Engineer: The site on YhbS, a putative N-acetyltransferase from Paenibacillus, combines a strand's polar backbone with aromatic, aliphatic and charged side chains. A binder has to cover the greasy parts without stranding the polar ones.

The target is: MHLFRELVIEDYEQILDLWRNTAGVVISESDSEPSIRAFLDRNQGLSFVCEDEGQIVGTALCGHDGRRGFLYHVAVKSSYRGQGIGSALVSSCLEQLKQRGILRCQCMVLADNTVGGRYWSAAGWNCRRDVLLYSRDT

The starting 90-residue minibinder is: MKKKKNSMIIGLFEINDKGEAILATLRIDGKNLTISVYVGPPENIGKLKKPKKDAKKYAKELKKKFKKAIKKQSKNYSKEELKLFLEALK

Folding the sequences together gives this model.
């Protein structure tokens, strides 16, 4: 039986290590400890980790802007994949978004991350092909 | 503020011998306690279907497991907070 709990800033070193070792997860300046702390302070109770014997084996980072939810860094340690851990993490995030009145959630998948794309499609998520994401540094 | 930290969200997950996923989530928010339970195919966990059964049916069986899980949170909560969470679960 796996333990799921709120992701807290004290988890930072372990979750950063997991993210760095997970294909399809892109680390940027938004993933610095101060940035993650600010994110978690703004989005309390929305992000989760999965533990096995005190070791973090999965994450889901979740927030919202009052209109849509967003998932980032849904990652499961490779030896723990195929057990439903990722789906349990995501379901927990969606439940918390729903309790806050946020009825739709988005995630971004790298175009060449076919494994991630298959996961989200099999989980019933809609792949939007009618929009483009534009980014610019501020 | 430090004084408003009276909440916990904790989940338990397993695949049983029949291949069914059991995902139970406990939310303690002040004095309010909510348990939600999903039982079914693992591939359906992330879909937006309502849980099939009343969580009260599972509450006694899950309370013991949740008490054990709460006690393991000593690094994430103070002893006083853990006592409050355990009392809320009674």
């Amino acid at each position: 039986m796996h333990l799921f709990r709120e992701l807290v800033i004290e988890d930072y070193e372990q979750i950063l290590d997991l993210w760095r070792n997970t294909a399809g997860v892109v680390i940027s300046e938004s993933d610095s400890e101060p940035s993650i702390r600010a994110f978690l302070d703004r989005n309390q109770g929305l992000s989760f980790v999965c533990e096995d014997e005190g070791q973090i084996v999965g994450t889901a980072l979740c927030g919202h802007d009052g209109r849509r939810g967003f998932l980032y860094h849904v990652a499961v340690k490779s030896s723990y994949r195929g057990q439903g851990i990722g789906s349990a993490l995501v379901s927990s995030c969606l439940e918390q978004l729903k309790q806050r009145g946020i009825l739709r959630c988005q995630c971004m998948v790298l175009a060449d991350n076919t494994v991630g794309g298959r996961y989200w499609s099999a989980a019933g998520w809609n792949c939007r092909r009618d929009v483009l994401l534009y980014s610019r540094d501020t | 503020m430090k004084k408003k930290k009276n909440s916990m969200i904790i989940g338990l997950f397993e695949i049983n011998d029949k291949g069914e996923a059991i995902l139970a989530t406990l939310r303690i928010d002040g004095k309010n306690l909510t348990i939600s339970v999903y039982v079914g195919p693992p591939e359906n966990i992330g879909k937006l279907k309502k849980p099939k059964k009343d969580a009260k049916k599972y509450a006694k069986e899950l309370k013991k497991k949740f008490k054990k899980a709460i006690k393991k949170q000593s690094k994430n909560y103070s002893k006083e907070e853990l006592k409050l969470f355990l009392e809320a679960l009674k």

Analyst: All structures and outcomes here are computed rather than measured, and may not reflect real binding. At the start, Gly11 and Phe13 in the binder's first strand form backbone hydrogen bonds with target Phe4 and His2, respectively.

Engineer: Which way does affinity move with isoleucine 9 to leucine?

Analyst: Upward, in the prediction, and the swap is kept. Both side chains reach from the first strand to target Phe48 and Gln96, so the contacts alone don't explain the gain.

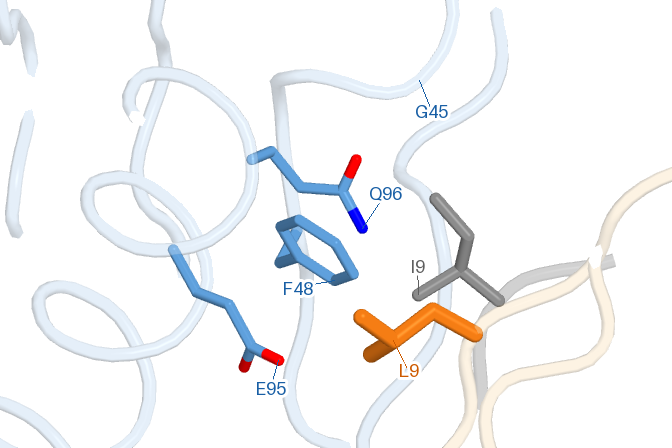
Isoleucine 9 to leucine near target Phe48 and Gln96, with the old side chain gray, the new one orange and target residues blue. Each close-up shows one of several predicted models, with close polar atoms joined by dashes; the discussion ignores those that don't recur across predictions.

Engineer: Does lysine 75 to tyrosine hurt or help?

Analyst: It hurts predicted binding. The loop lysine rests against target Glu10, whereas tyrosine only grazes target Arg5 and Val8. Removing a positive charge beside an acid may be the cost.

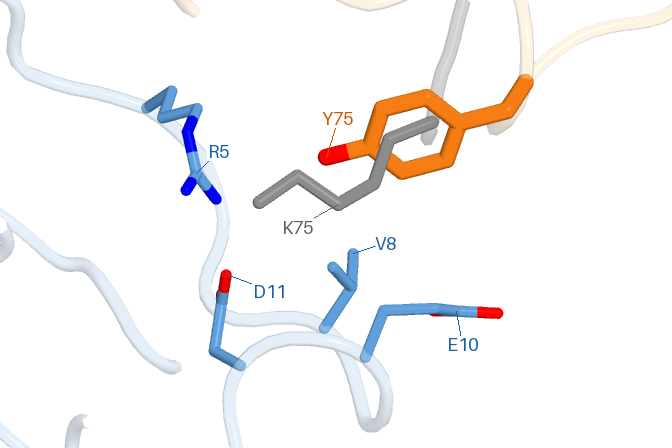
Lysine 75 to tyrosine, with target Arg5, Val8 and Glu10.

Engineer: How does leucine 9 to valine compare with the best design so far?

Analyst: It matches closely in predicted affinity, so leucine stays. Valine keeps target Phe48 and loses target Gln96, suggesting that the latter contact is dispensable.

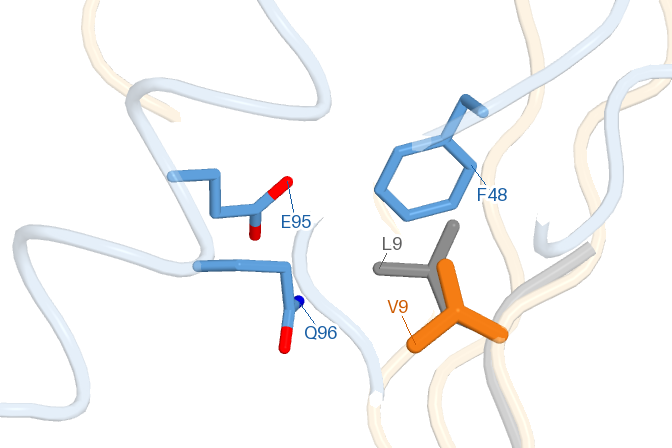
Leucine 9 to valine, with target Phe48 and Gln96.

Engineer: Where does glycine 11 to glutamine take affinity?

Analyst: Sharply down, as modelled. Glutamine keeps the backbone bond to target Phe4, packs against that residue and hydrogen-bonds to target Ser92, while binder Leu9 loses target Gln96. Despite the added contacts, a side chain here may crowd the paired strands.

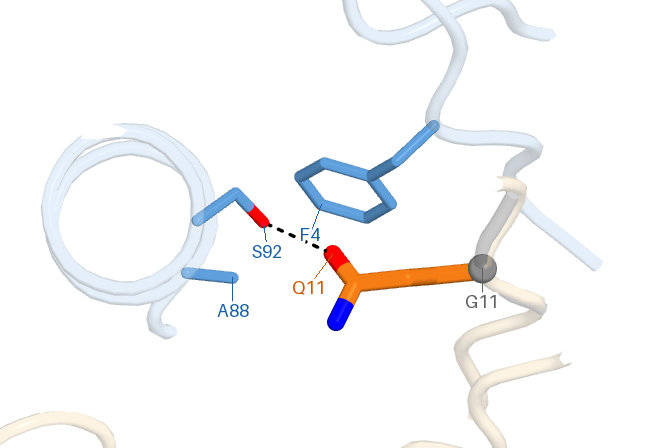
Glycine 11 to glutamine, with target Phe4 and Ser92.

Engineer: Say whether isoleucine 15 to glutamine hurts or helps.

Analyst: Neither, by the prediction, and isoleucine stays. Both lie against target Gln83, so this first-strand position seems to tolerate a polar side chain.

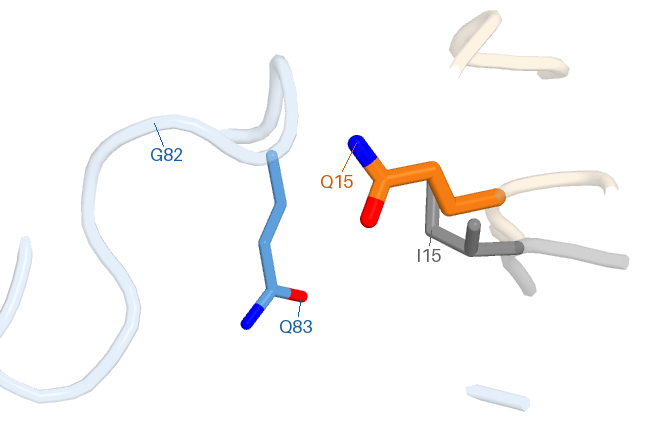
Isoleucine 15 to glutamine, with target Gly82 and Gln83.

Engineer: How does the leucine 12 to tryptophan mutant compare?

Analyst: Its expected affinity falls far short. Leucine meets target Met1 from the pairing strand, but the mutant cannot be placed reliably on the target. The indole may be too bulky, though no dependable contacts show this.

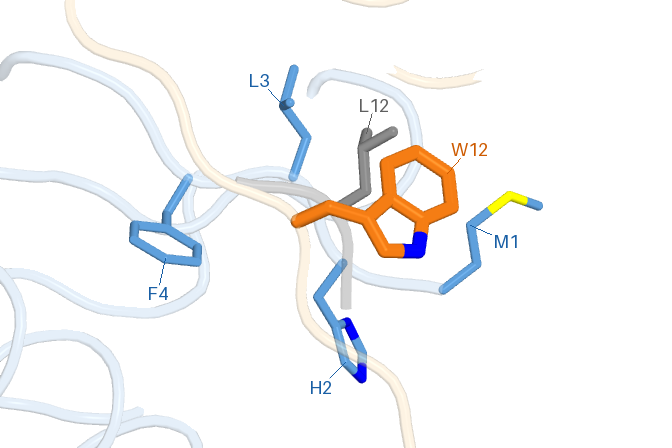
Leucine 12 to tryptophan, with target Met1 through Phe4.

Engineer: Which direction does affinity take with leucine 9 to phenylalanine?

Analyst: Downward, as computed. The ring still meets target Phe48 but trades target Gln96 for Ser92. Since isoleucine, leucine and valine all appear workable, this spot may prefer a smaller aliphatic group.

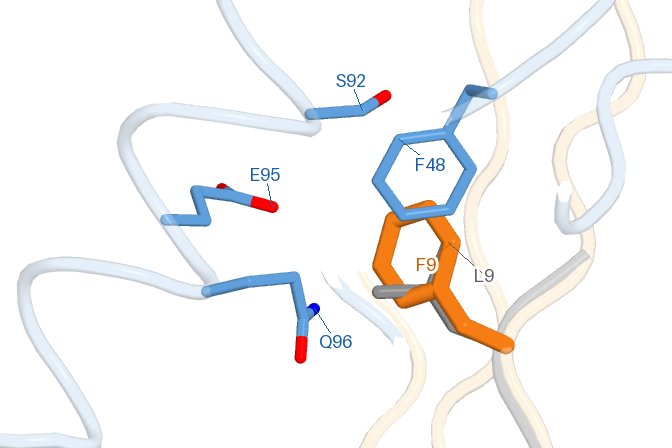
Leucine 9 to phenylalanine, with target Phe48, Ser92 and Gln96.

Engineer: Does phenylalanine 13 to methionine hurt or help?

Analyst: It helps predicted binding and is carried forward. Methionine keeps the backbone bond to target His2 and the packing with target His2, Phe4 and Ile85, giving up Gln83. Elsewhere, binder Leu9 gains target Ser92 and binder Asp29 gains target Gln99, although binder Glu81 nears the like-charged target Glu6. A flexible hydrophobic chain may settle here more easily than a rigid ring.

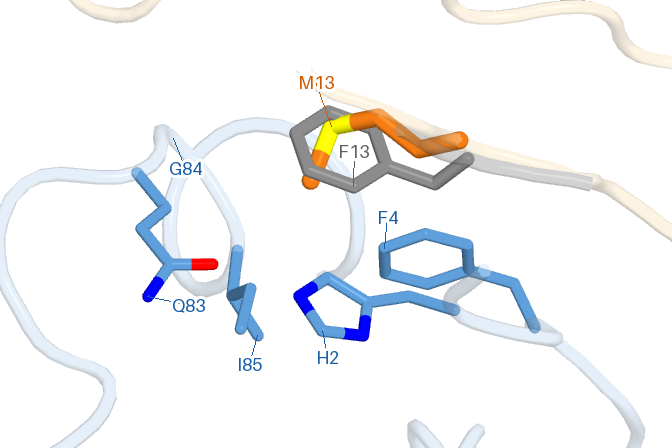
Phenylalanine 13 to methionine, with target His2, Phe4 and Ile85.

Engineer: How does glutamate 14 to tyrosine stand against the best design so far?

Analyst: It falls short in predicted affinity. Either first-strand residue touches target Met1, but binder Ser7 loses its hydrogen bond to target Gln96, and binder Leu9 loses target Ser92 and Glu95. The ring may shift the strand without finding a new partner.

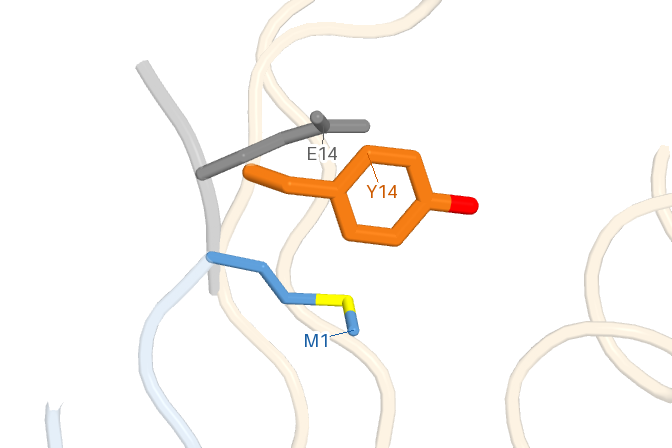
Glutamate 14 to tyrosine, with target Met1.

Engineer: Which way does isoleucine 35 to leucine move affinity?

Analyst: Upward, as modelled, so it joins Leu9 and Met13 in the binder. Neither residue in this third-strand position contacts the target steadily. Binder Ile15 and Gln73 gain target Gln83 and Leu3, respectively, while binder Leu23 and Arg27 lose target Ala88 and Gln99. The benefit is presumably indirect, perhaps through the binder's own packing.

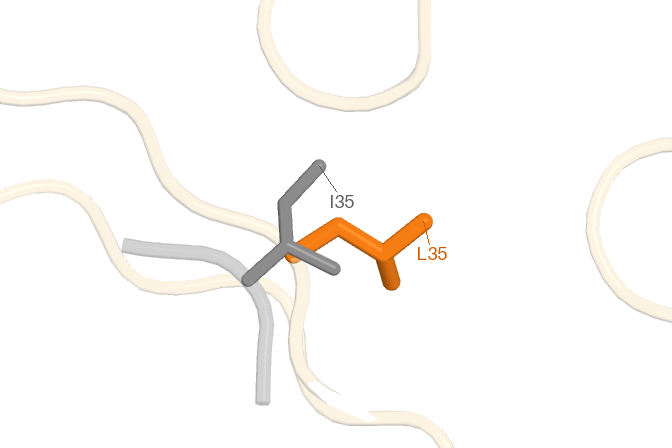
Isoleucine 35 to leucine, with no target residue close enough to show.

Engineer: Say whether asparagine 76 to arginine hurts or helps.

Analyst: It hurts predicted binding badly. Both loop residues lie against target Arg5, but arginine brings a positive charge beside it. That repulsion may outweigh a new salt bridge to target Glu51, and binder Tyr77 also loses its contact with target Arg5.

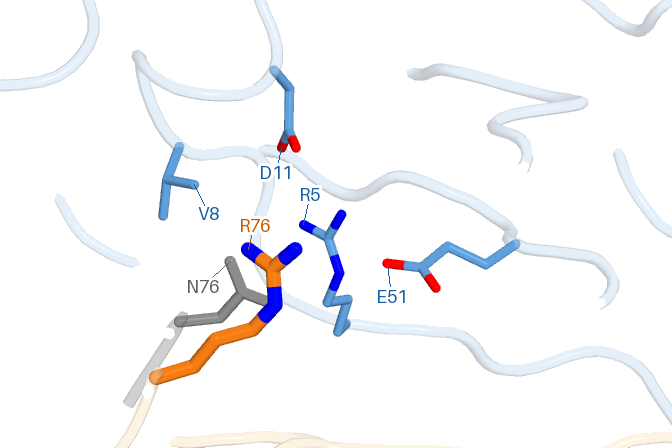
Asparagine 76 to arginine, with target Arg5 and Glu51.

Engineer: How does the isoleucine 45 to asparagine mutant compare?

Analyst: It is expected to bind less well. Isoleucine reaches from a loop across target Gly84, Ser87 and Ala88. Asparagine retains only Gly84, hydrogen-bonding to its backbone, which apparently doesn't repay the lost nonpolar coverage.

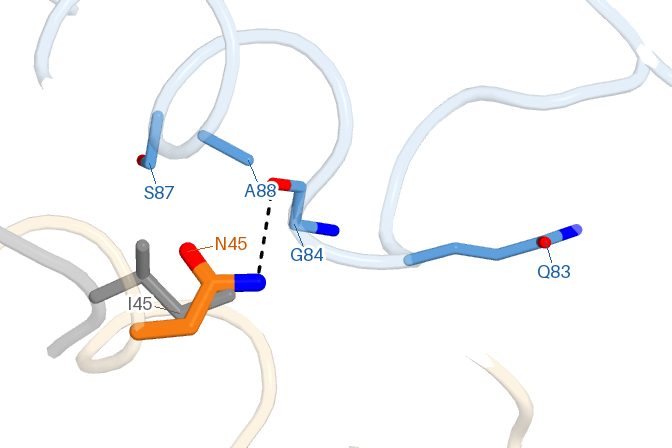
Isoleucine 45 to asparagine, with target Gly84, Ser87 and Ala88.

Engineer: Where does affinity go with leucine 12 to glycine?

Analyst: Far down, in the prediction. Leucine now covers target Met1 and Leu3, while glycine merely brushes the target strand, and binder Ser7 loses target Gln96 and Gln99. Together with tryptophan, this points to a need for a medium-sized hydrophobic group.

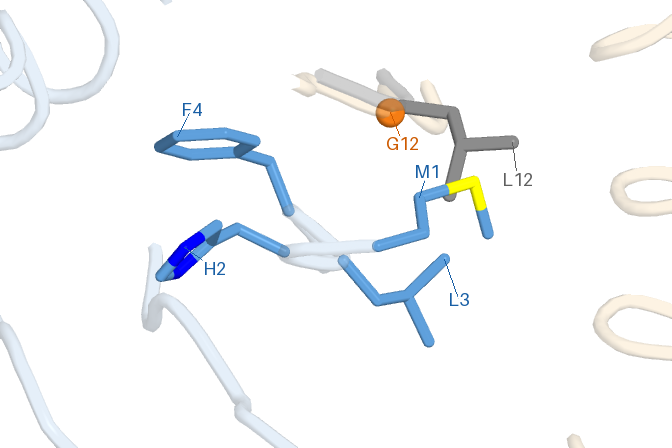
Leucine 12 to glycine, with target Met1 through Phe4.

Engineer: Does leucine 23 to proline hurt or help?

Analyst: It greatly hurts computed binding. Leucine reaches target Phe4 from the second strand, whereas proline makes no lasting target contact. Proline also lacks a backbone hydrogen-bond donor and may distort the sheet, consistent with binder Lys5 and Ser7 losing contacts.

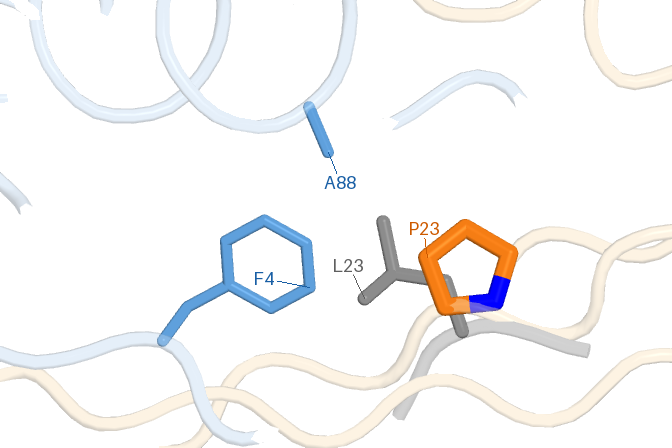
Leucine 23 to proline, with target Phe4 and Ala88.

Engineer: How does leucine 82 to valine compare with the best design so far?

Analyst: Its predicted affinity falls short. Neither residue, in the binder's second helix, holds a target contact, though binder Ser7 loses target Gln99. Valine is smaller and less suited to helices, so it may support the fold less well.

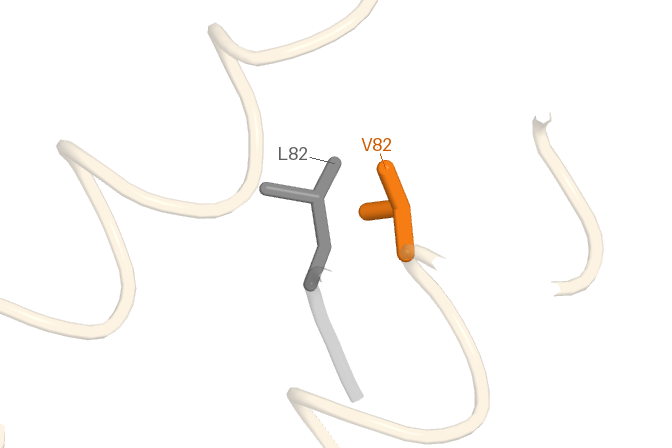
Leucine 82 to valine, with no target residue close enough to show.

Engineer: Which way does affinity move with isoleucine 10 to phenylalanine?

Analyst: Steeply downward, as modelled. Isoleucine spans target Leu3 and Arg5 from the pairing strand, while phenylalanine keeps only Arg5. New contacts form with target Gln96 and Arg100, but binder Lys5 loses its salt bridge to target Glu6. The ring may push the strand out of position.

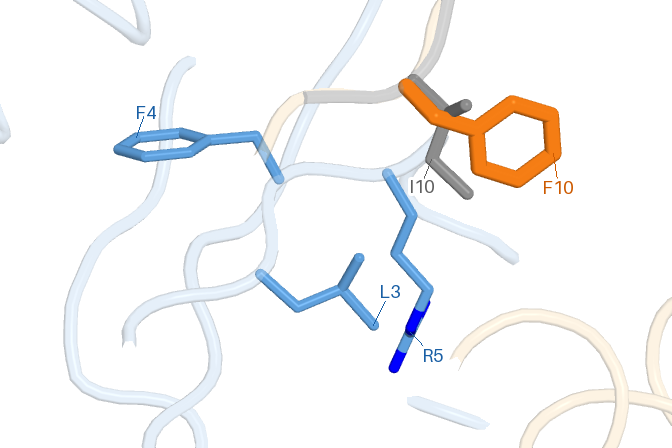
Isoleucine 10 to phenylalanine, with target Leu3 and Arg5.

Engineer: Say whether proline 42 to serine hurts or helps.

Analyst: It hurts predicted binding severely. Both loop residues touch target Gln83, but binder Ile15 loses that partner, and binder Lys47 loses its hydrogen bond to the backbone of target Ala122. Proline's rigidity may hold the loop in place.

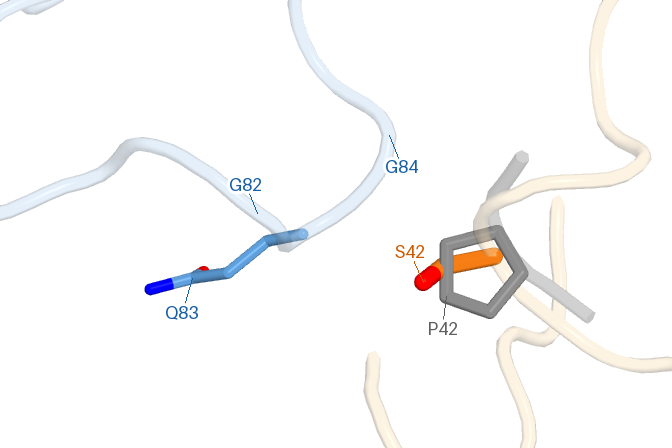
Proline 42 to serine, with target Gly82, Gln83 and Gly84.

Engineer: Which design is best overall?

Analyst: The one combining isoleucine 9 to leucine, phenylalanine 13 to methionine and isoleucine 35 to leucine. It is predicted to bind far better than the start, with a confidently modelled interface.

Its sequence is: MKKKKNSMLIGLMEINDKGEAILATLRIDGKNLTLSVYVGPPENIGKLKKPKKDAKKYAKELKKKFKKAIKKQSKNYSKEELKLFLEALK

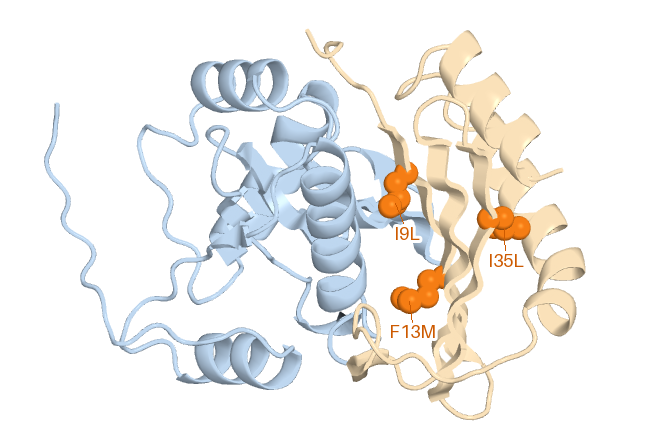
The final complex, with the target pale blue, the binder pale orange and side chains that differ from the start as orange spheres.

Engineer: What does this target want from a binder?

Analyst: The predictions favor a strand paired with target His2 and Phe4. Along that binder strand, they favor leucine or valine at 9 against target Phe48, isoleucine at 10 across target Leu3 and Arg5, glycine at 11, leucine at 12 over target Met1 and Leu3, and flexible methionine at 13. Around it, they favor binder Leu23 against target Phe4, rigid Pro42 and hydrophobic Ile45 in the binder's loop, and leucines at 35 and 82 away from the interface.

They disfavor aromatic swaps at binder positions 9, 10, 12, 14 and 75, a long side chain at 11, glycine at 12, proline at 23, and positive charge at 76 beside target Arg5. An extra hydrogen bond or salt bridge does not by itself improve predicted binding here.